# Substitutions in a nanobody against a Chromobacterium XRE family transcriptional regulator

Target, the XRE family regulator: MENKDIRRANLGRLINEYGTIRALADVVDTAPNYISEIKNGVRDMGHKLARKIEERTGKQSGWLDQLQEDDMSSDDVIVASSIDELAEKIGELETEKLHSLIAKALELHGRKKAT

Starting nanobody, numbered sequentially along the chain: QVQLQESGGGLVQAGGSLRLSCAASGSTSSIIIMGWYRQAPGKEREFVAGILRGGSTNYADSVKGRFTISRDNAKNTVYLQMNSLKPEDTAVYYCAVALRGYPLKEWTKPSTYSYWGQGTQVTVSS

Predicted starting complex, target first:
């Protein structure tokens, strides 16, 4: 998931929290149509605007760049009823995702063995 | 530091109108939300209305359509036009300001607001 997509999703959360695009734009001191264009994918949110939005809304610096827990797509959720089914589904992951999953599992397993 | 001074309260008969004013002084450049709360005897303070620097507003359901909030940024003053007043509108009305933006659900929380006025009494007789 690209940073621009993460920022767009988080902007949507802020719009919902503030009620309207106009209200959020008012807080941020920017044009409402600029916020609308980012929300609708017409343009991307730049770094300068992202930091300003966080400051004006009281979010931690970098909050707009973070994948929120409820933004995790159903494509990132694997449901299986057996080890064989799980292995088949894990084997279909993109190589980068597969390697990340395996590295994390080995790390967690290694911590358990150290006891 | 911000100081807030309310005015315009008084006694009015049901169905009447009042206009409250609240002037902010001191370090006013950081004010983002200006709002009105009220507190009836024996009750907790409740949100009435709020307004952002650019004019976006929010109202408690109990006052929608009867009360209008407005703001003069040059004078750092917020107004509450109260029409069709009812006895249940009787309360001390407080001006409050916040120095940053908050989600809508936070506008009803007193901790959102950094500075408060001393209050002005509004009494609506039946």
């Amino acid at each position: 998931m690209e940073n621009k997509d993460i920022r767009r999703a988080n902007l949507g959360r802020l719009i919902n929290e503030y009620g309207t695009i106009r209200a959020l734009a008012d807080v941020v001191d920017t044009a409402p149509n600029y916020i609308s264009e980012i929300k609708n994918g017409v343009r991307d949110m730049g770094h300068k605007l992202a930091r300003k939005i966080e400051e004006r809304t009281g979010k931690q610096s970098g909050w707009l760049d973070q994948l929120q827990e409820d933004d995790m797509s159903s494509d990132d959720v694997i449901v299986a009823s057996s080890i064989d089914e799980l292995a088949e589904k894990i084997g279909e992951l993109e190589t980068e995702k597969l390697h990340s999953l395996i590295a994390k599992a080995l790390e967690l397993h290694g911590r358990k063995k150290a006891t | 530091q911000v100081q807030l001074q309310e005015s315009g309260g008084g006694l009015v008969q049901a169905g009447g109108s009042l206009r409250l004013s609240c002037a902010a002084s001191g370090s006013t450049s950081s004010i983002i939300i200006m709002g009105w709360y009220r507190q009836a005897p024996g009750k907790e303070r409740e949100f009435v209305a709020g307004i952002l620097r650019g004019g976006s507003t929010n109202y408690a359901d109990s006052v929608k359509g009867r009360f209008t909030i407005s703001r003069d940024n040059a004078k750092n003053t917020v107004y509450l036009q109260m029409n069709s007043l009812k006895p249940e509108d009787t309360a001390v009305y407080y001006c409050a300001v916040a120095l940053r933006g908050y989600p809508l659900k936070e506008w009803t929380k007193p901790s959102t607001y950094s500075y408060w006025g001393q209050g002005t009494q509004v009494t609506v007789s039946s």

All structures and binding effects described here are computed predictions, not measurements.

## Leu104 to Asp

Q: Leu104, in the nanobody's CDR3 loop, rests against target Tyr18 and shares a backbone-to-backbone hydrogen bond with target Glu17. What does Asp do here?

A: The mutant is a far poorer predicted binder, so the starting design remains the incumbent. No reliable binding position emerges. Asp probably costs nonpolar contact while bringing negative charge near Glu17.

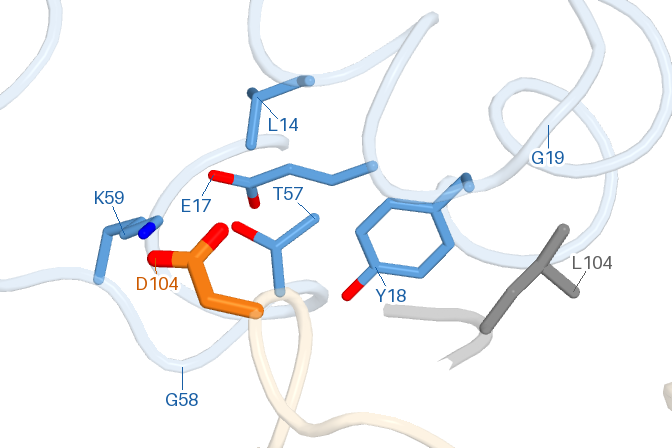
Leu104 (gray) to Asp (orange), overlaid on the earlier pose, with target residues including Glu17 and Tyr18 in blue. Dashes in these pictures mark polar contacts in a single prediction; the description keeps to bonds found in a majority of the models.

## Pro103 to Asn

Q: Pro103 of CDR3 lies against target Glu17 and Tyr18. How does Asn compare?

A: The calculation strongly disfavors it, and Pro stays. The mutant's placement is uncertain, but a flexible, polar residue plausibly loses both the ring's packing and its restraint on the loop.

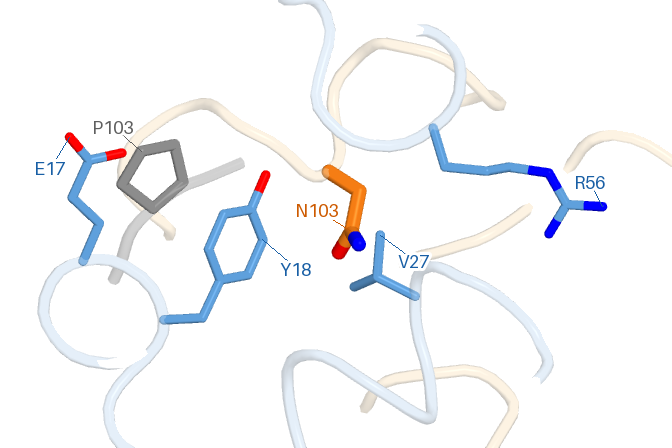
Pro103 to Asn, overlaid on the earlier pose, with target Glu17, Tyr18, Val27 and Arg56.

## Pro103 to Asp

Q: What if Asp replaces the same proline against target Glu17 and Tyr18?

A: This is predicted to diminish binding sharply, and the incumbent stands. There is no dependable complex to inspect; repulsion from Glu17 may add to the loss of the ring.

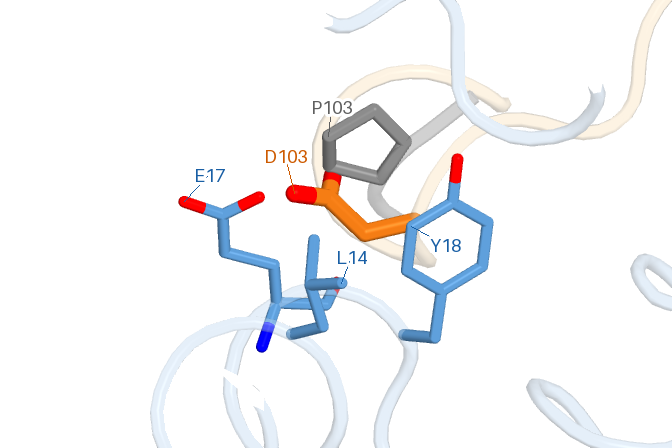
Pro103 to Asp, overlaid on the earlier pose, with target Leu14, Glu17 and Tyr18.

## Gly54 to Arg

Q: Gly54, in CDR2, hydrogen-bonds through its backbone to target Asp26. What follows from substituting Arg?

A: The mutant is a far better predicted binder and becomes the incumbent. Arg54 keeps that bond, lies along Asp26, forms a salt bridge with target Asp29 and hydrogen-bonds to the backbone of target Thr30. A long, positive side chain appears to suit this acidic patch, outweighing the loss of nanobody Gly55's bond to Asp26.

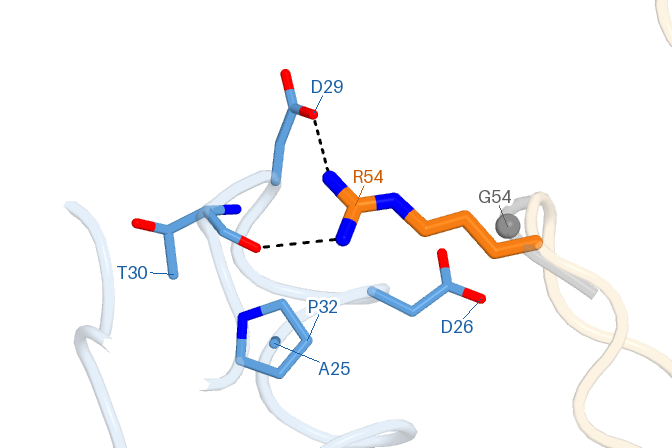
Gly54 to Arg, with target Asp26, Asp29 and Thr30.

## Pro103 to Asp, with Arg54 present

Q: Nanobody Pro103 still contacts target Glu17 and Tyr18. How does Asp fare in this background?

A: It is again heavily disfavored and is dropped. The nanobody cannot be placed with confidence, suggesting that the gain in CDR2 cannot offset a disturbed CDR3.

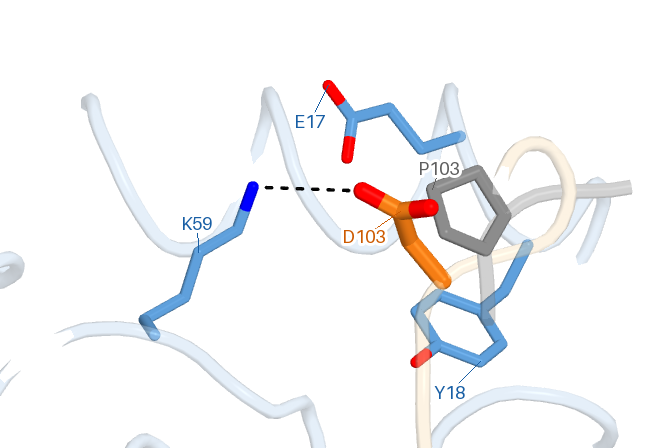
Pro103 to Asp, with target Glu17, Tyr18 and Lys59.

## Gly101 to Tyr

Q: The backbone of CDR3's Gly101 hydrogen-bonds to target Tyr18 and to the backbone of target Arg56. What is the effect of Tyr?

A: A much poorer predicted binder results, so Gly stays. The complex is left poorly defined. With the backbone so close to the target, there may be no room for a ring.

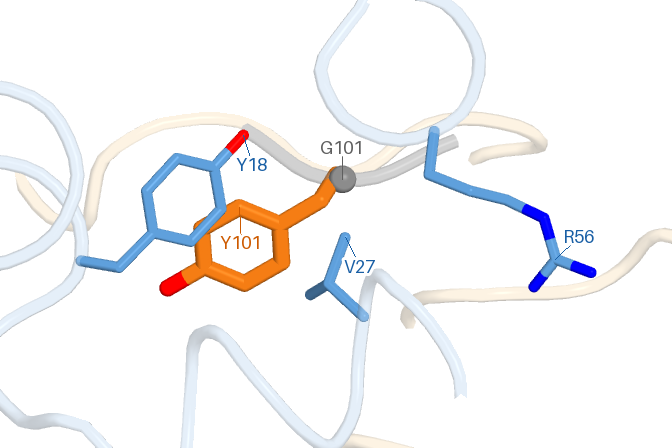
Gly101 to Tyr, overlaid on the earlier pose, with target Tyr18, Val27 and Arg56.

## Ser56 to Tyr

Q: Ser56 of CDR2 touches target Ala23. What is the effect of Tyr at this position?

A: It is predicted to boost binding and is carried forward. Tyr56 spreads over target Arg22, Ala23 and Asp26, and its backbone hydrogen-bonds to Asp26. Nanobody Ile32 now meets target Val27, while Arg54 adds contact with target Thr30 and a bond to the backbone of target Asp29.

In exchange, nanobody Leu52 leaves Ala23, and Leu104 loses its bond to target Glu17 and its packing against target Tyr18. Broader coverage of the target helix likely outweighs these losses.

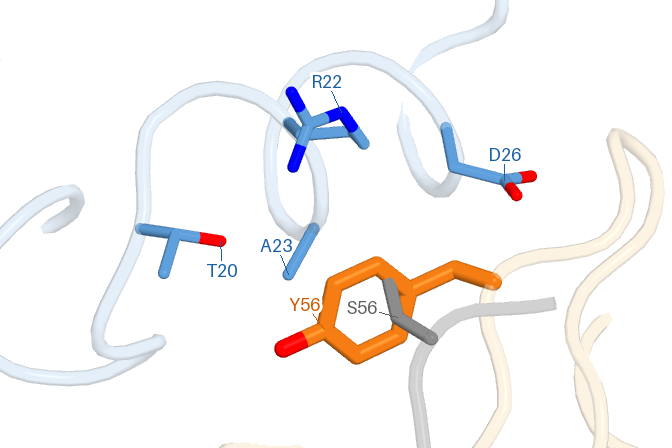
Ser56 to Tyr, with target Thr20, Arg22, Ala23 and Asp26.

## Arg100 to Ser

Q: Arg100 of CDR3 hydrogen-bonds to the backbone of target Thr57 and leans on target Gly58. What happens with Ser?

A: The calculation disfavors it by a wide margin, and Arg is retained. Ser100 only grazes target Glu55, Arg56 and Gly58, and is presumably too short to replace arginine's contacts at this helix end.

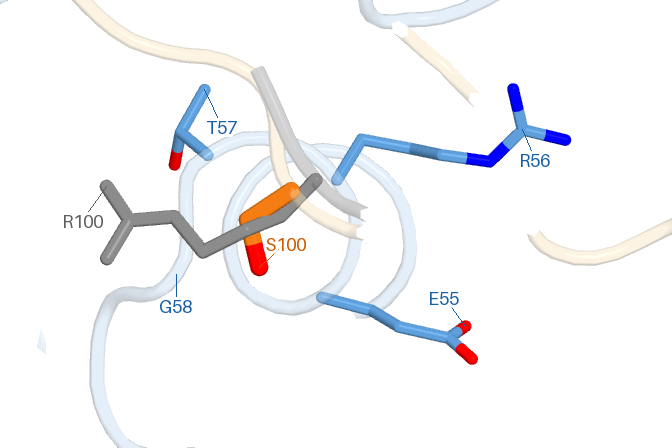
Arg100 to Ser, with target Glu55, Arg56, Thr57 and Gly58.

## Leu104 to Pro

Q: Nanobody Leu104 now only brushes target Glu17 and Tyr18. How does Pro compare?

A: This mutant is a better predicted binder and takes over as incumbent. Pro104 settles against target Tyr18 and Ala23. Its compact ring offers nonpolar surface, as Asp does not, and may also stiffen the loop.

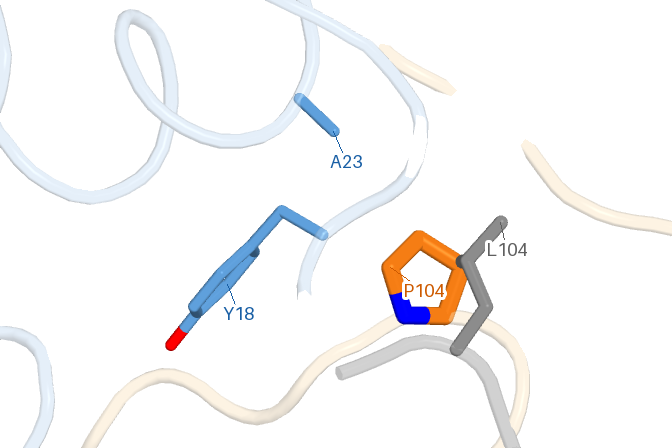
Leu104 to Pro, with target Tyr18 and Ala23.

## Tyr56 to Ser

Q: Nanobody Tyr56 covers target Arg22, Ala23 and Asp26, with a backbone hydrogen bond to Asp26. What does returning to Ser do?

A: The reversal is predicted to diminish binding, so Tyr stays. Ser56 scarcely reaches Ala23 and Asp26. Nanobody Arg54 loses its packing with target Thr30 and its bond to target Asp29's backbone. Target Arg56 parts from nanobody Ile32 and lies near the like-charged nanobody Arg53. The ring thus seems to support contacts beyond its own.

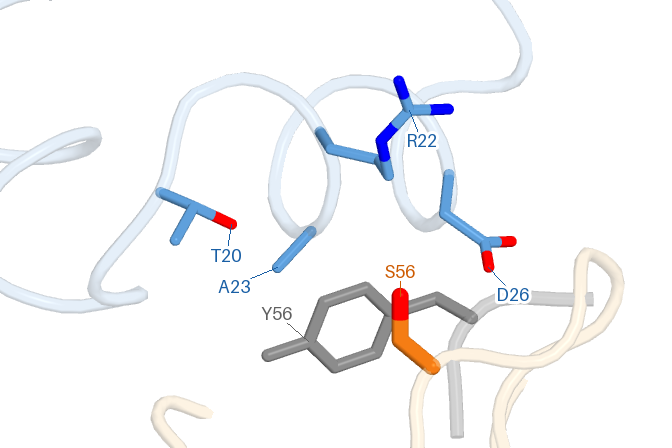
Tyr56 to Ser, with target Thr20, Arg22, Ala23 and Asp26.

## Tyr56 to Phe

Q: What if Phe replaces that tyrosine against target Arg22, Ala23 and Asp26, removing only the hydroxyl?

A: Predicted binding is essentially unchanged, and the incumbent keeps Tyr. Phe56 makes the same contacts, backbone bond included, which points to the ring as the useful part.

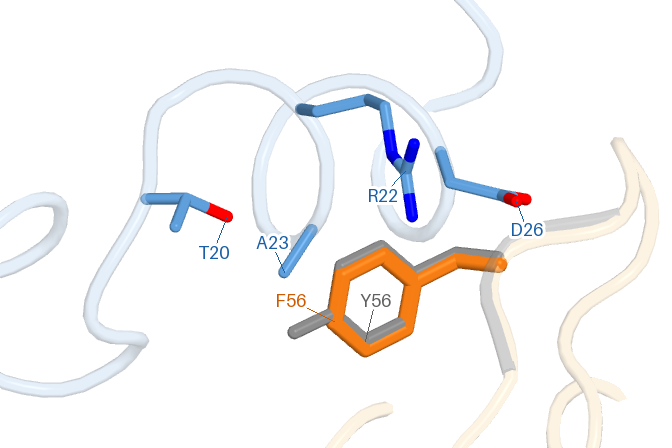
Tyr56 to Phe, with target Thr20, Arg22, Ala23 and Asp26.

## Pro103 to Val

Q: How does nonpolar Val fare where nanobody Pro103 meets target Glu17 and Tyr18?

A: It makes a far poorer predicted binder and is discarded. No trustworthy arrangement is found. Since Asn, Asp and Val all fare badly, proline's shape and backbone restraint probably matter more than nonpolar character alone.

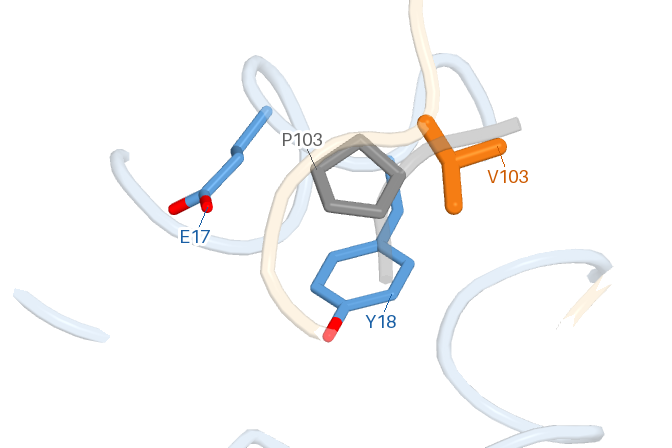
Pro103 to Val, with target Glu17 and Tyr18.

## Tyr102 to Asn

Q: Tyr102 of CDR3 hydrogen-bonds to target Tyr18 through its own backbone. What does Asn do there?

A: It is predicted to diminish binding greatly, leaving the incumbent in place. Asn102 has no consistent contact with the target. Nanobody Ile32 also loses target Arg56, and Arg100 loses its bond to target Thr57. Tyrosine's backbone contact does not explain why its side chain matters; perhaps the ring supports the loop's shape.

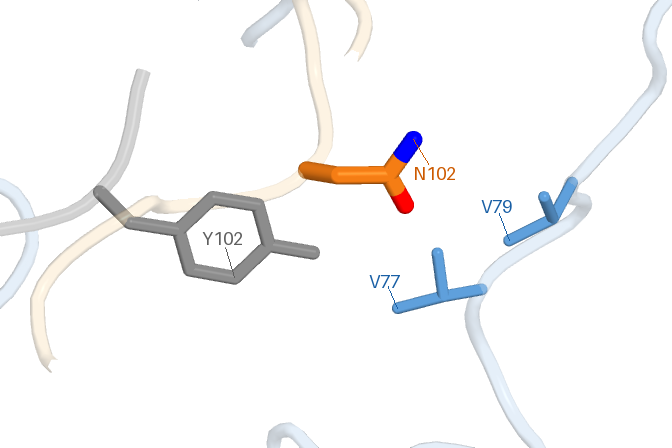
Tyr102 to Asn, with the earlier nanobody overlaid on the new pose, alongside target Val77 and Val79.

## Tyr102 to Phe

Q: And if nanobody Tyr102, with its backbone bond to target Tyr18, becomes Phe?

A: The calculation rates the two about equally, and Tyr is kept. Phe102 preserves the bond, consistent with a need for the aromatic ring but not the hydroxyl.

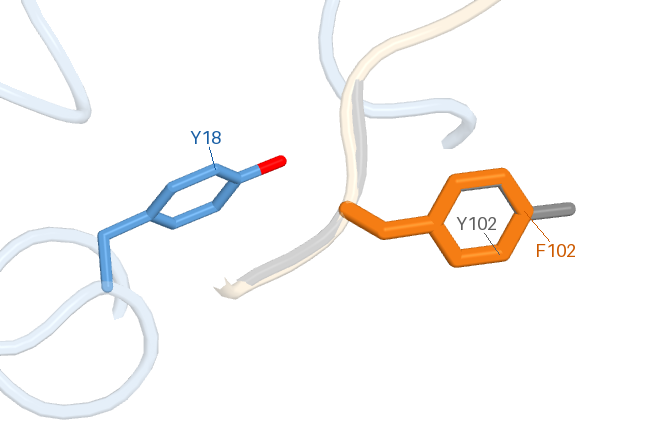
Tyr102 to Phe, with target Tyr18.

## Gly101 to Glu

Q: Nanobody Gly101 still makes backbone hydrogen bonds with target Tyr18 and Arg56. What comes of placing Glu near that arginine?

A: The mutant is strongly disfavored by the calculation and is set aside. Its position on the target is unresolved. As with Tyr, a side chain may crowd the interface or oppose a backbone shape that glycine adopts easily.

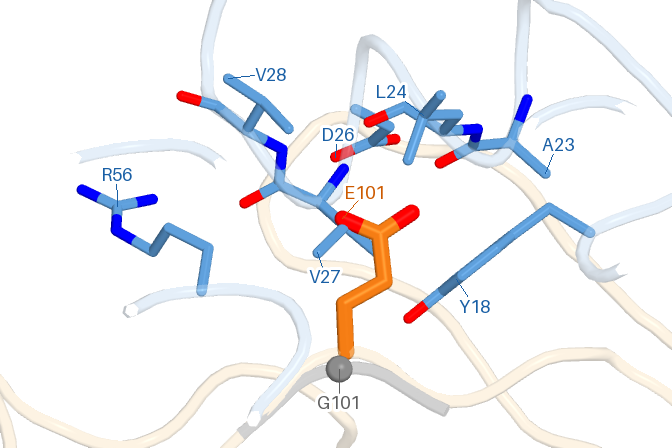
Gly101 to Glu, overlaid on the earlier pose, with target residues including Tyr18, Asp26, Val27 and Arg56.

## The design with Gly54 to Arg, Ser56 to Tyr and Leu104 to Pro

The best design carries these three substitutions. It is a far better predicted binder than the starting nanobody, with a confidently modelled interface.

Its sequence: QVQLQESGGGLVQAGGSLRLSCAASGSTSSIIIMGWYRQAPGKEREFVAGILRRGYTNYADSVKGRFTISRDNAKNTVYLQMNSLKPEDTAVYYCAVALRGYPPKEWTKPSTYSYWGQGTQVTVSS

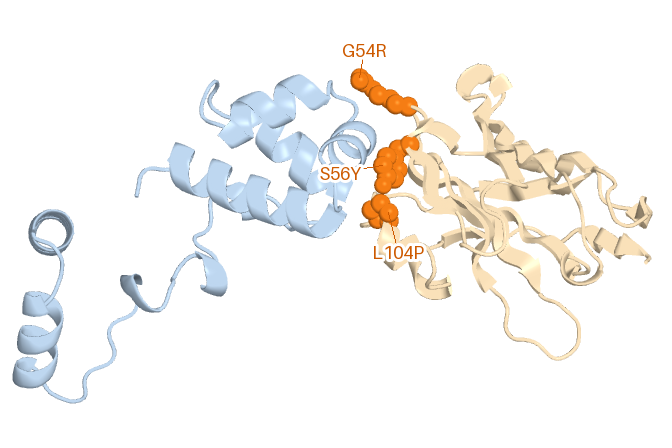
The whole final complex, with the target pale blue, the nanobody pale orange and the substituted side chains as orange spheres.

## What this target wants from a binder

In CDR2, the predictions favor long, positive Arg at 54 beside target Asp26 and Asp29, and an aromatic ring at 56 across target Arg22, Ala23 and Asp26. The backbone of nanobody residues 53 to 56 hydrogen-bonds to Asp26, while Leu52 and CDR1's Ile32, both untested, contact target Val27.

In CDR3, they favor Arg at 100 reaching target Thr57 and Gly58, followed by Gly at 101, Tyr or Phe at 102, and Pro at 103 and 104, gathered around target Tyr18.

They disfavor shrinking nanobody positions 56 or 100 to Ser, adding bulk at 101, losing the ring at 102 or 103, and placing acidic residues at 101, 103 or 104.